# Mutating a nanobody against cystatin-B

The target was cystatin-B, a cysteine protease inhibitor, here from the fish group Clupeocephala.

Target sequence: MQSLVNWRVFISFLVIFYQQNVVEVEMCGGLTEVEQADEAVQKICDAMKPLAEQKTGRNFEVFTAENYKTQVVAGTNYFIKVYVGGNEYVHLRVYEKLPAYGGTLELTDLQHPKTQNDSIEYF

Starting nanobody: DVQLVESGGGLVQAGGSLRLSCAASGFTFSDYYMYWGRQAPGKGREWVSGISSSGGTQAYASSVKGRFTISRDNAKNTLYLQMNNLKPEDTALYYCARHKPPSPKSDYYWGQGTQVTVSS

Folding the sequences together gives this model.
């Protein structure tokens, strides 16, 4: 059994390895415990707000980060619970690149609508 | 003063192994994510591996996955990188870095590095 998977696995690596290998190492289910949002997390949300509005087709009068979880990658993935007014929330997934790769932020996904009772989960 | 001191580098033949250490002082080590990066001559810096503050989750660049293992000992304020099945392409200056999310700017701090040279 082990001998049958030996060199076939290497061929698979050619497809996923290529020039973008560092970003492909995102770990599923490896989120930290929840933390309360602070000014730094709110600044991340403010930078992502135009993209969130574009993806949802909404204009958010309120866009207040409440809490978040993180995941170690080649940088940091942030999973942020954002209050948008009423009993309505948006969960953002934001990738922060290491300084060596420009240190920029990227909105990689979002979930909407969410409610106050929805816990932050990996997506 | 914050210090990160890497050690354990050296000259090794292809297929060999090395274990790098990063001794940390001057900060609460257990509060920080820790990273290994490397820089080959004439190339940009490359992220190699990262580990959460508790050690509970790890991530690897695809070029080293299955060969390198990151670990930490928070009681000794030390970060490790076990490097197995080394290849000439792994030749680089290896350095550790700390980061405490969410701090997207200047909270990164890195050491001076330790040289790893893999002969073919």
């Amino acid at each position: 059994m082990q001998s049958l998977v030996n060199w076939r696995v290497f061929i698979s690596f050619l497809v996923i390895f290529y020039q973008q290998n560092v970003v492909e190492v995102e770990m599923c289910g490896g989120l930290t415990e929840v933390e309360q949002a602070d000014e730094a997390v709110q600044k991340i949300c403010d930078a992502m707000k135009p993209l969130a509005e574009q993806k949802t087709g909404r204009n958010f009068e309120v866009f207040t980060a409440e809490n978040y979880k993180t995941q170690v990658v080649a940088g940091t993935n942030y999973f942020i619970k954002v209050y948008v007014g009423g009993n309505e929330y948006v969960h953002l997934r934001v990738y922060e690149k290491l300084p060596a790769y420009g240190g920029t932020l990227e909105l990689t996904d979002l979930q909407h609508p969410k409610t106050q009772n929805d816990s932050i989960e990996y997506f | 003063d914050v210090q990160l001191v890497e050690s354990g580098g050296g000259l090794v033949q292809a297929g060999g192994s090395l274990r790098l250490s990063c001794a940390a002082s001057g900060f609460t080590f257990s509060d920080y994510y820790m990273y290994w990066g490397r820089q080959a001559p004439g190339k940009g810096r490359e992220w190699v591996s990262g580990i959460s503050s508790s050690g509970g989750t790890q991530a690897y660049a695809s070029s080293v996955k299955g060969r390198f293992t990151i670990s930490r000992d928070n009681a000794k304020n030390t970060l490790y990188l076990q490097m197995n099945n080394l290849k000439p392409e792994d030749t680089a200056l290896y350095y550790c870095a700390r980061h405490k999310p969410p701090s997207p700017k200047s909270d990164y701090y890195w050491g001076q590095g330790t040289q790893v040279t893999v002969s073919s």

The site centered on the target's V72, V73, A74 and G75, where a strand runs into a loop, and on the nearby strand residues T70, T76 and Y78. The target's E96 and its loop from L98 to Y101 formed one border, while the stretch from E26 to T32 and the helix residues A40 and V41 formed others. Numbering runs sequentially along each chain and does not follow an antibody scheme.

All structures and binding effects here were computed, and would need experiments to confirm them. Each design was made by mutating the best nanobody so far, called the parent sequence.

## Design 1: S52F and A59Q

S52F and A59Q enlarged two small CDR2 residues. S52 had only grazed the target's V72, and A59 its V72 and V73. The result was predicted to be a worse binder.

No reliable pose emerged, so the new contacts were unknown. One or both side chains may have been too large for the space beside the target's V72.

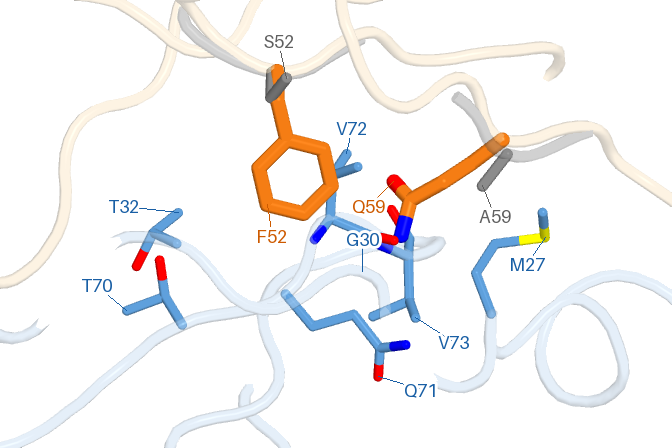
S52F and A59Q overlaid on the parent's pose near target V72 and V73, with old side chains in gray, new ones in orange and target residues in blue. Dashes in these pictures mark polar contacts in a single prediction; the text follows the consensus of the predictions, so the two can differ.

## Design 2: S52M and P102W

S52M changed the same serine, while P102W replaced a CDR3 proline that had rested against the target's V41, Y68 and Y78. Compared with the parent sequence, the computed outcome was a loss.

The nanobody could not be placed with confidence. Tryptophan may have fitted the proline's niche poorly, but methionine could also have been responsible.

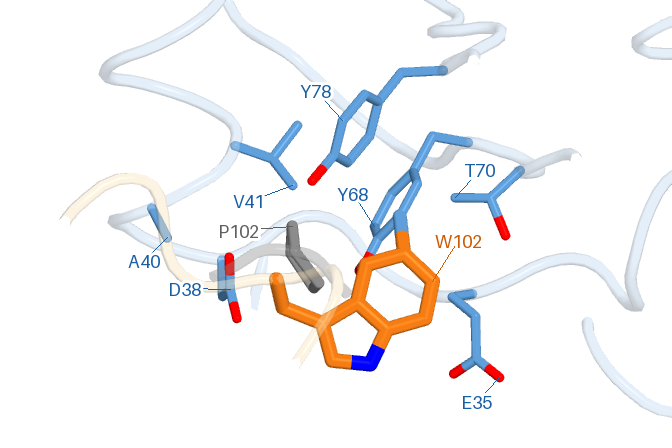
P102W beside target V41, Y68 and Y78.

## Design 3: P101E

P101E put a negative charge in CDR3, where proline had lain against the target's T76 and Y78. In the model, this form performed worse than the parent sequence.

Its pose was uncertain. Glutamate is costly to pull out of water, and these uncharged strand residues probably offered little in return.

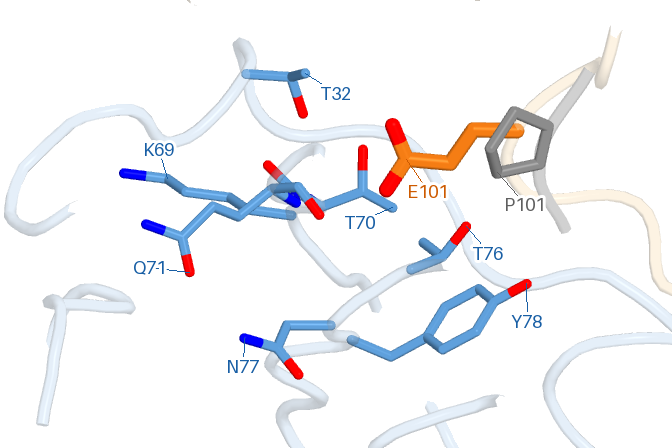
P101E overlaid on the parent's pose near target T76 and Y78.

## Design 4: Y35I and P101N

Y35I removed a CDR1 tyrosine that had touched the target's L98 and hydrogen-bonded to its G75 backbone. P101N put an amide in place of the proline facing the target's T76 and Y78. Predicted binding moved downward.

There was no dependable pose to inspect. Isoleucine cannot supply tyrosine's hydrogen bond, and asparagine makes a nonpolar contact polar, so either could have hurt.

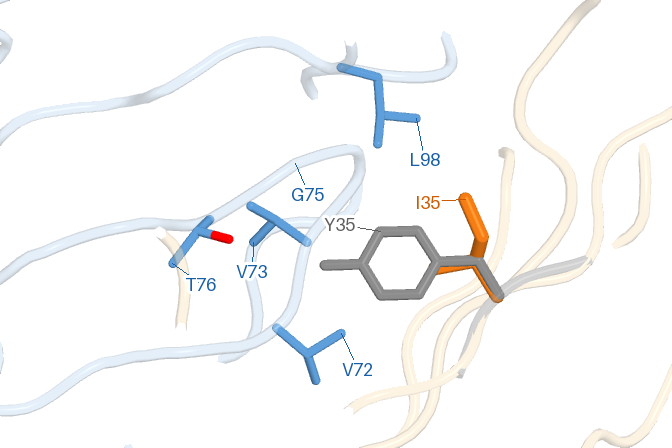
Y35I overlaid on the parent's pose near target G75 and L98.

## Design 5: P101V

P101V swapped that same proline, next to the target's T76 and Y78, for a small branched hydrocarbon. This pushed computed binding upward, and the design became the parent sequence.

Valine kept those contacts and also reached the target's T70. Unlike glutamate or asparagine, it offered a wholly nonpolar side chain, which probably suited the threonine methyl groups and the tyrosine ring.

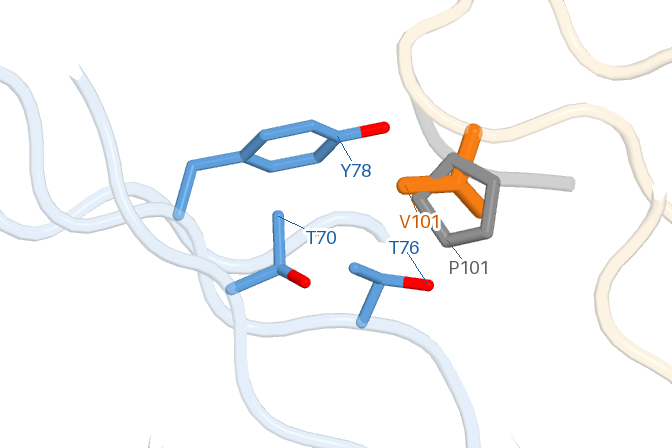
P101V with target T70, T76 and Y78.

## Design 6: Y33V and S52V

Y33V shortened a CDR1 tyrosine that had hydrogen-bonded to the target's T70 and leaned on its V72. S52V replaced the serine at the edge of that same valine. The pair gave a much worse predicted binder.

No convincing pose was found. Losing tyrosine's reach and hydroxyl was a plausible cause, although every design that altered the nanobody's S52 had fared poorly.

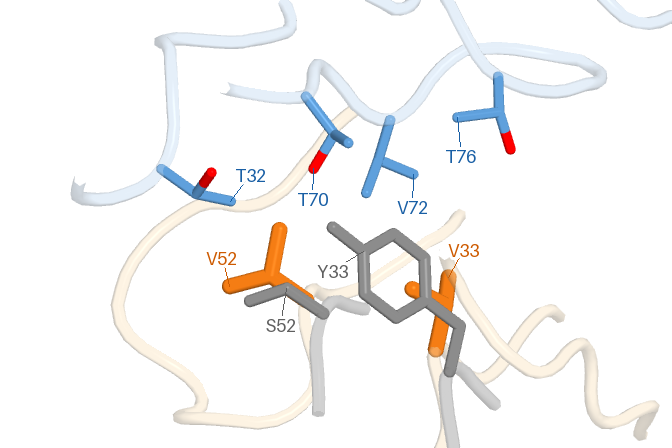
Y33V and S52V near target T70 and V72.

## Design 7: Q58F and H99Y

Q58F changed a CDR2 residue whose backbone had hydrogen-bonded to that of the target's G29. H99Y replaced a CDR3 histidine that had touched and hydrogen-bonded to the target's E96. The modelled outcome was a gain, and both mutations entered the parent sequence.

F58 lay against the target's C28 and made a backbone hydrogen bond with it, while Y99 settled on the target's L98. Elsewhere, the nanobody's W47 recovered the packing and backbone bond to target Y101 seen in the starting design, and its Y35 lost the bond to target G75. Aromatic packing probably helped, but this design could not divide the credit.

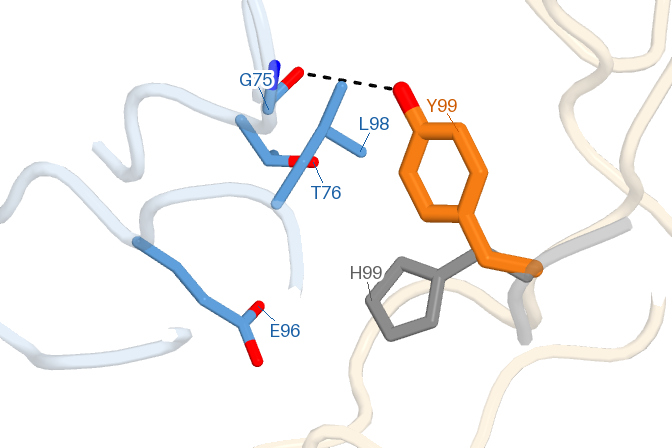
H99Y near target E96 and L98.

## Design 8: A59Y

A59Y put a large ring where alanine now sat against the target's V72. This form was predicted to perform worse than the parent sequence.

Tyrosine spread across the target's V72, V73 and A74, so the contacts alone did not explain the loss. Fitting the ring may have cost more than the extra surface returned.

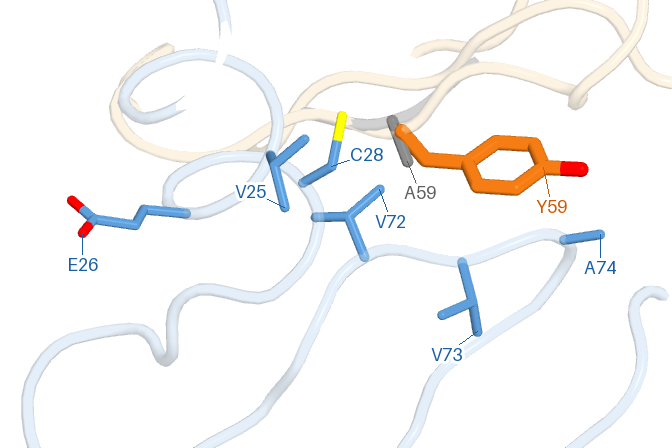
A59Y with target V72, V73 and A74.

## Design 9: Y99R

Y99R exchanged the tyrosine lying on the target's L98 for a flexible, positively charged side chain. According to the model, binding moved sharply downward.

Arginine formed a salt bridge with the target's E96, but the nanobody's Y35 and W47 lost their packing against target L98 and Y101, respectively. The charge pair apparently could not make up for loosening this hydrophobic cluster.

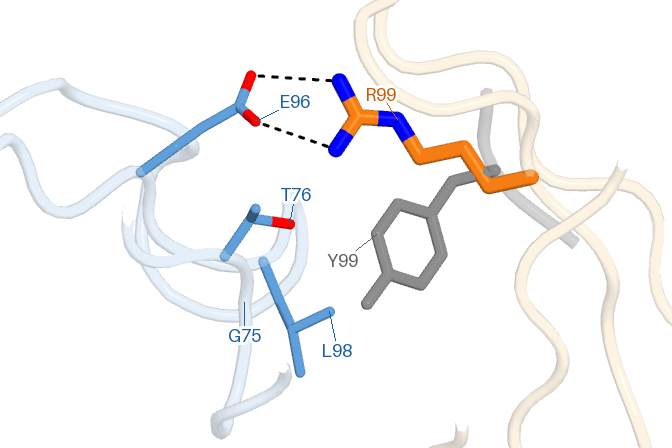
Y99R beside target E96 and L98.

## Design 10: Y33Q and A59F

Y33Q and A59F altered two residues touching the target's V72, with Y33 also hydrogen-bonded to its T70. Together they pushed predicted binding far down.

The pose shifted. Q33 still touched target V72 and bonded to target T76 and the G75 backbone, while F59 covered target V72 through A74. The nanobody's Y35 gained hydrogen bonds to the target backbone at V73 and G75, but its W47 lost contact with target V73 and A74, along with the bond to target Y101. The new bonds seemingly counted for less than the original seating.

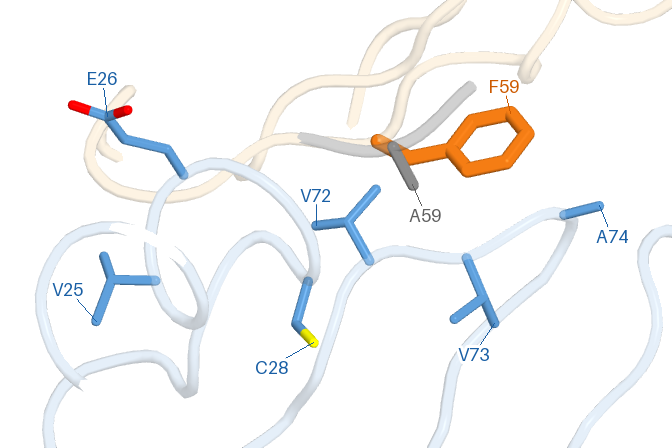
A59F with target V72, V73 and A74.

## Design 11: F58I and V101P

F58I removed the ring lying on the target's C28, and V101P restored proline where valine had touched the target's Y78. The prediction was a much worse binder.

I58 made only a backbone hydrogen bond, to target G29, and P101 met target T76 and Y78 again. Undoing the gain of design 5 probably explained part of the drop, and losing the ring may have added to it.

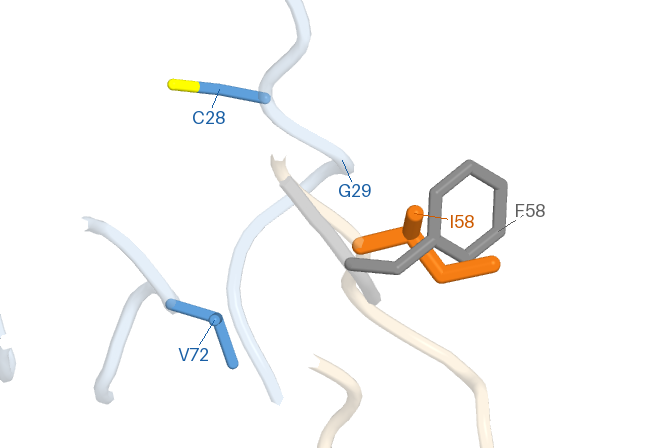
F58I near target C28 and G29.

## Design 12: G50K and Y108R

G50K added a long side chain to a CDR2 glycine that had scarcely reached the target's V72. Y108R replaced a CDR3 tyrosine resting on the target's P99. The computed outcome was a large loss.

The model gave no trustworthy pose. Both mutations put charge near nonpolar target residues, and lysine may also have lacked room.

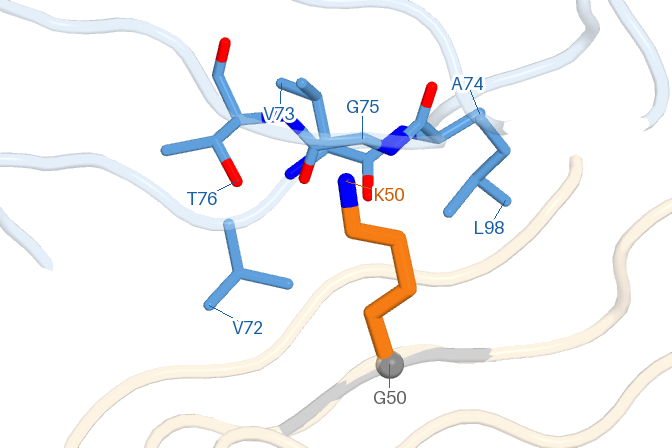
G50K overlaid on the parent's pose near target V72, V73 and A74.

## Design 13: T57V and K100R

T57V exchanged a hydroxyl for a methyl on a CDR2 residue touching the target's G30. K100R changed a CDR3 lysine that had no lasting target contact. This form performed better in the model and became the parent sequence, with both mutations kept.

V57 nestled against the target's T32 and V72, while R100 still found no steady partner. That made valine's nonpolar packing the likelier explanation, though neither mutation was tested alone.

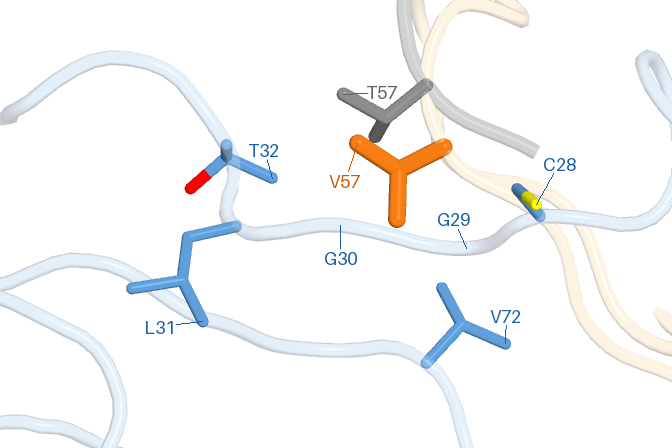
T57V with target G30, T32 and V72.

## Design 14: G50Y

G50Y placed a bulky ring at the glycine that had just brushed the target's V72. Predicted binding fell steeply.

No clear pose resulted. Together with the lysine design, this suggested that position 50 had little room for a large side chain, charged or not.

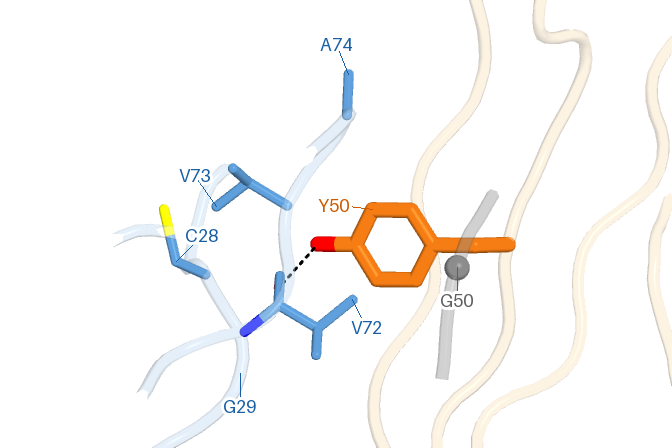
G50Y near target V72, V73 and A74.

## Design 15: P102Y

P102Y replaced the proline tucked against the target's A40, V41 and Y78. It drove modelled binding far downward.

Tyrosine reached the target's K43, I44 and L105 instead, and its backbone hydrogen-bonded to target Y78. As the earlier tryptophan design had hinted, this spot probably suited a compact, rigid residue better than a large aromatic one.

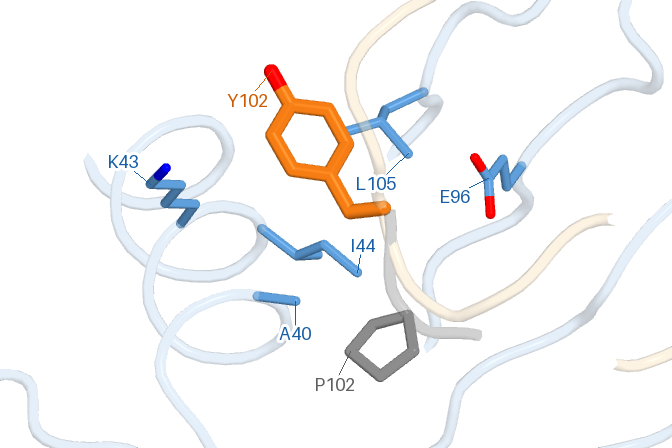
P102Y near target K43, I44 and L105, with the parent overlaid on the new pose.

## Design 16: F58I

F58I came alone this time, in a parent whose phenylalanine lay against the target's E26. It yielded a worse predicted binder.

Isoleucine touched the target's C28 and formed a backbone hydrogen bond with it. Being hydrophobic was apparently not enough, and the ring's reach or flat shape may have mattered.

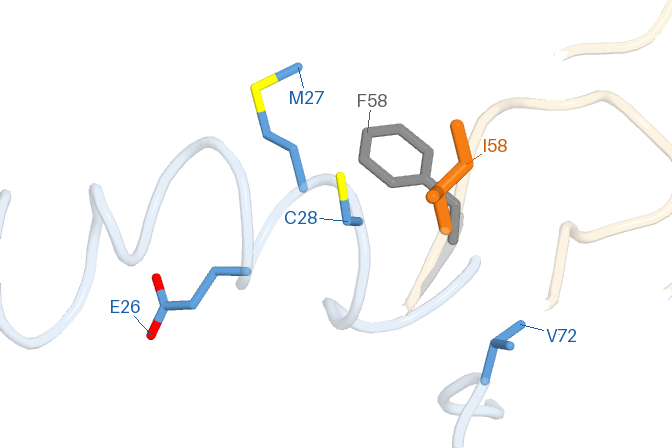
F58I with target E26 and C28.

## Design 17: F58Q

F58Q returned the original glutamine in place of the ring beside the target's E26. Relative to the parent sequence, the predicted outcome was a loss.

Glutamine only skimmed the target's G29. This reversal suggested that phenylalanine's packing had contributed to the gain in design 7.

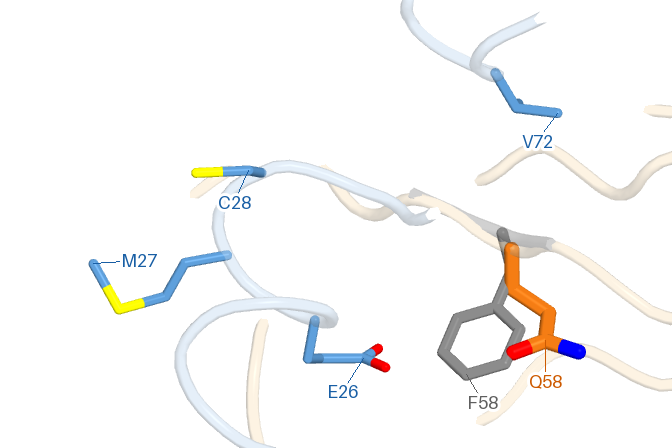
F58Q near target E26, M27 and C28.

## Design 18: F58R and Y108K

F58R and Y108K replaced two aromatic residues with positive charges. F58 had touched the target's E26, and Y108 its P99 and A100. In the model, this form performed far worse than the parent sequence.

The pose was unresolved, leaving no evidence that arginine paired with the target's E26. Lost ring packing at either position could have been responsible.

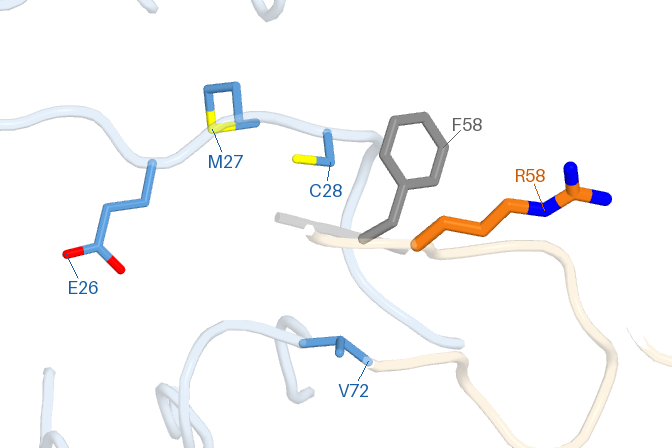
F58R near target E26, M27 and C28.

## What the predictions favored

Design 13 was the best overall, carrying T57V, Q58F, H99Y, K100R and P101V. It was predicted to bind far better than the starting nanobody, with a confidently modelled interface.

Final nanobody: DVQLVESGGGLVQAGGSLRLSCAASGFTFSDYYMYWGRQAPGKGREWVSGISSSGGVFAYASSVKGRFTISRDNAKNTLYLQMNNLKPEDTALYYCARYRVPSPKSDYYWGQGTQVTVSS

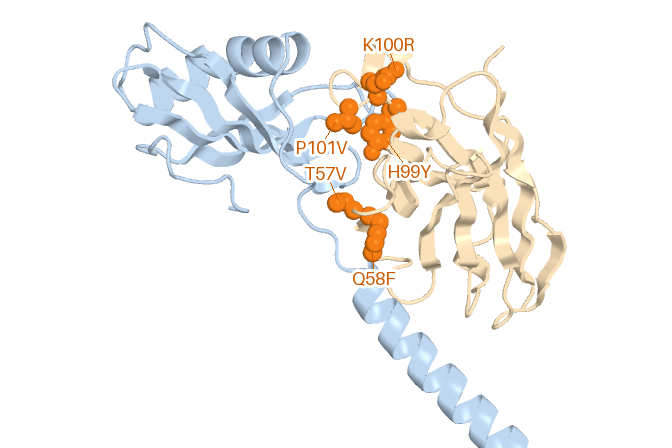
The final complex, with the target in pale blue, the nanobody in pale orange and the mutated side chains as orange spheres.

The predictions favored an aromatic core on the nanobody. Its Y33 hydrogen-bonded to target T70 and touched target V72, while framework residue W47 spanned the target's V73, A74, L98 and Y101. The nanobody's Y35 and Y99 also gathered around target L98, and its Y108 covered target P99 and A100.

Around that core, the preferred nanobody side chains were nonpolar and matched to the available space: phenylalanine at 58, valine at 101, proline at 102 and probably valine at 57. Small residues did best beside the target's V72, namely glycine at 50, alanine at 59 and, less certainly, serine at 52, which was never mutated alone.

The models argued against adding bulk at 50, 59 or 102, and against trading nonpolar packing for charge at 99 or 101. Extra hydrogen bonds, and even a salt bridge, did not rescue predicted binding in designs where the aromatic core lost contacts.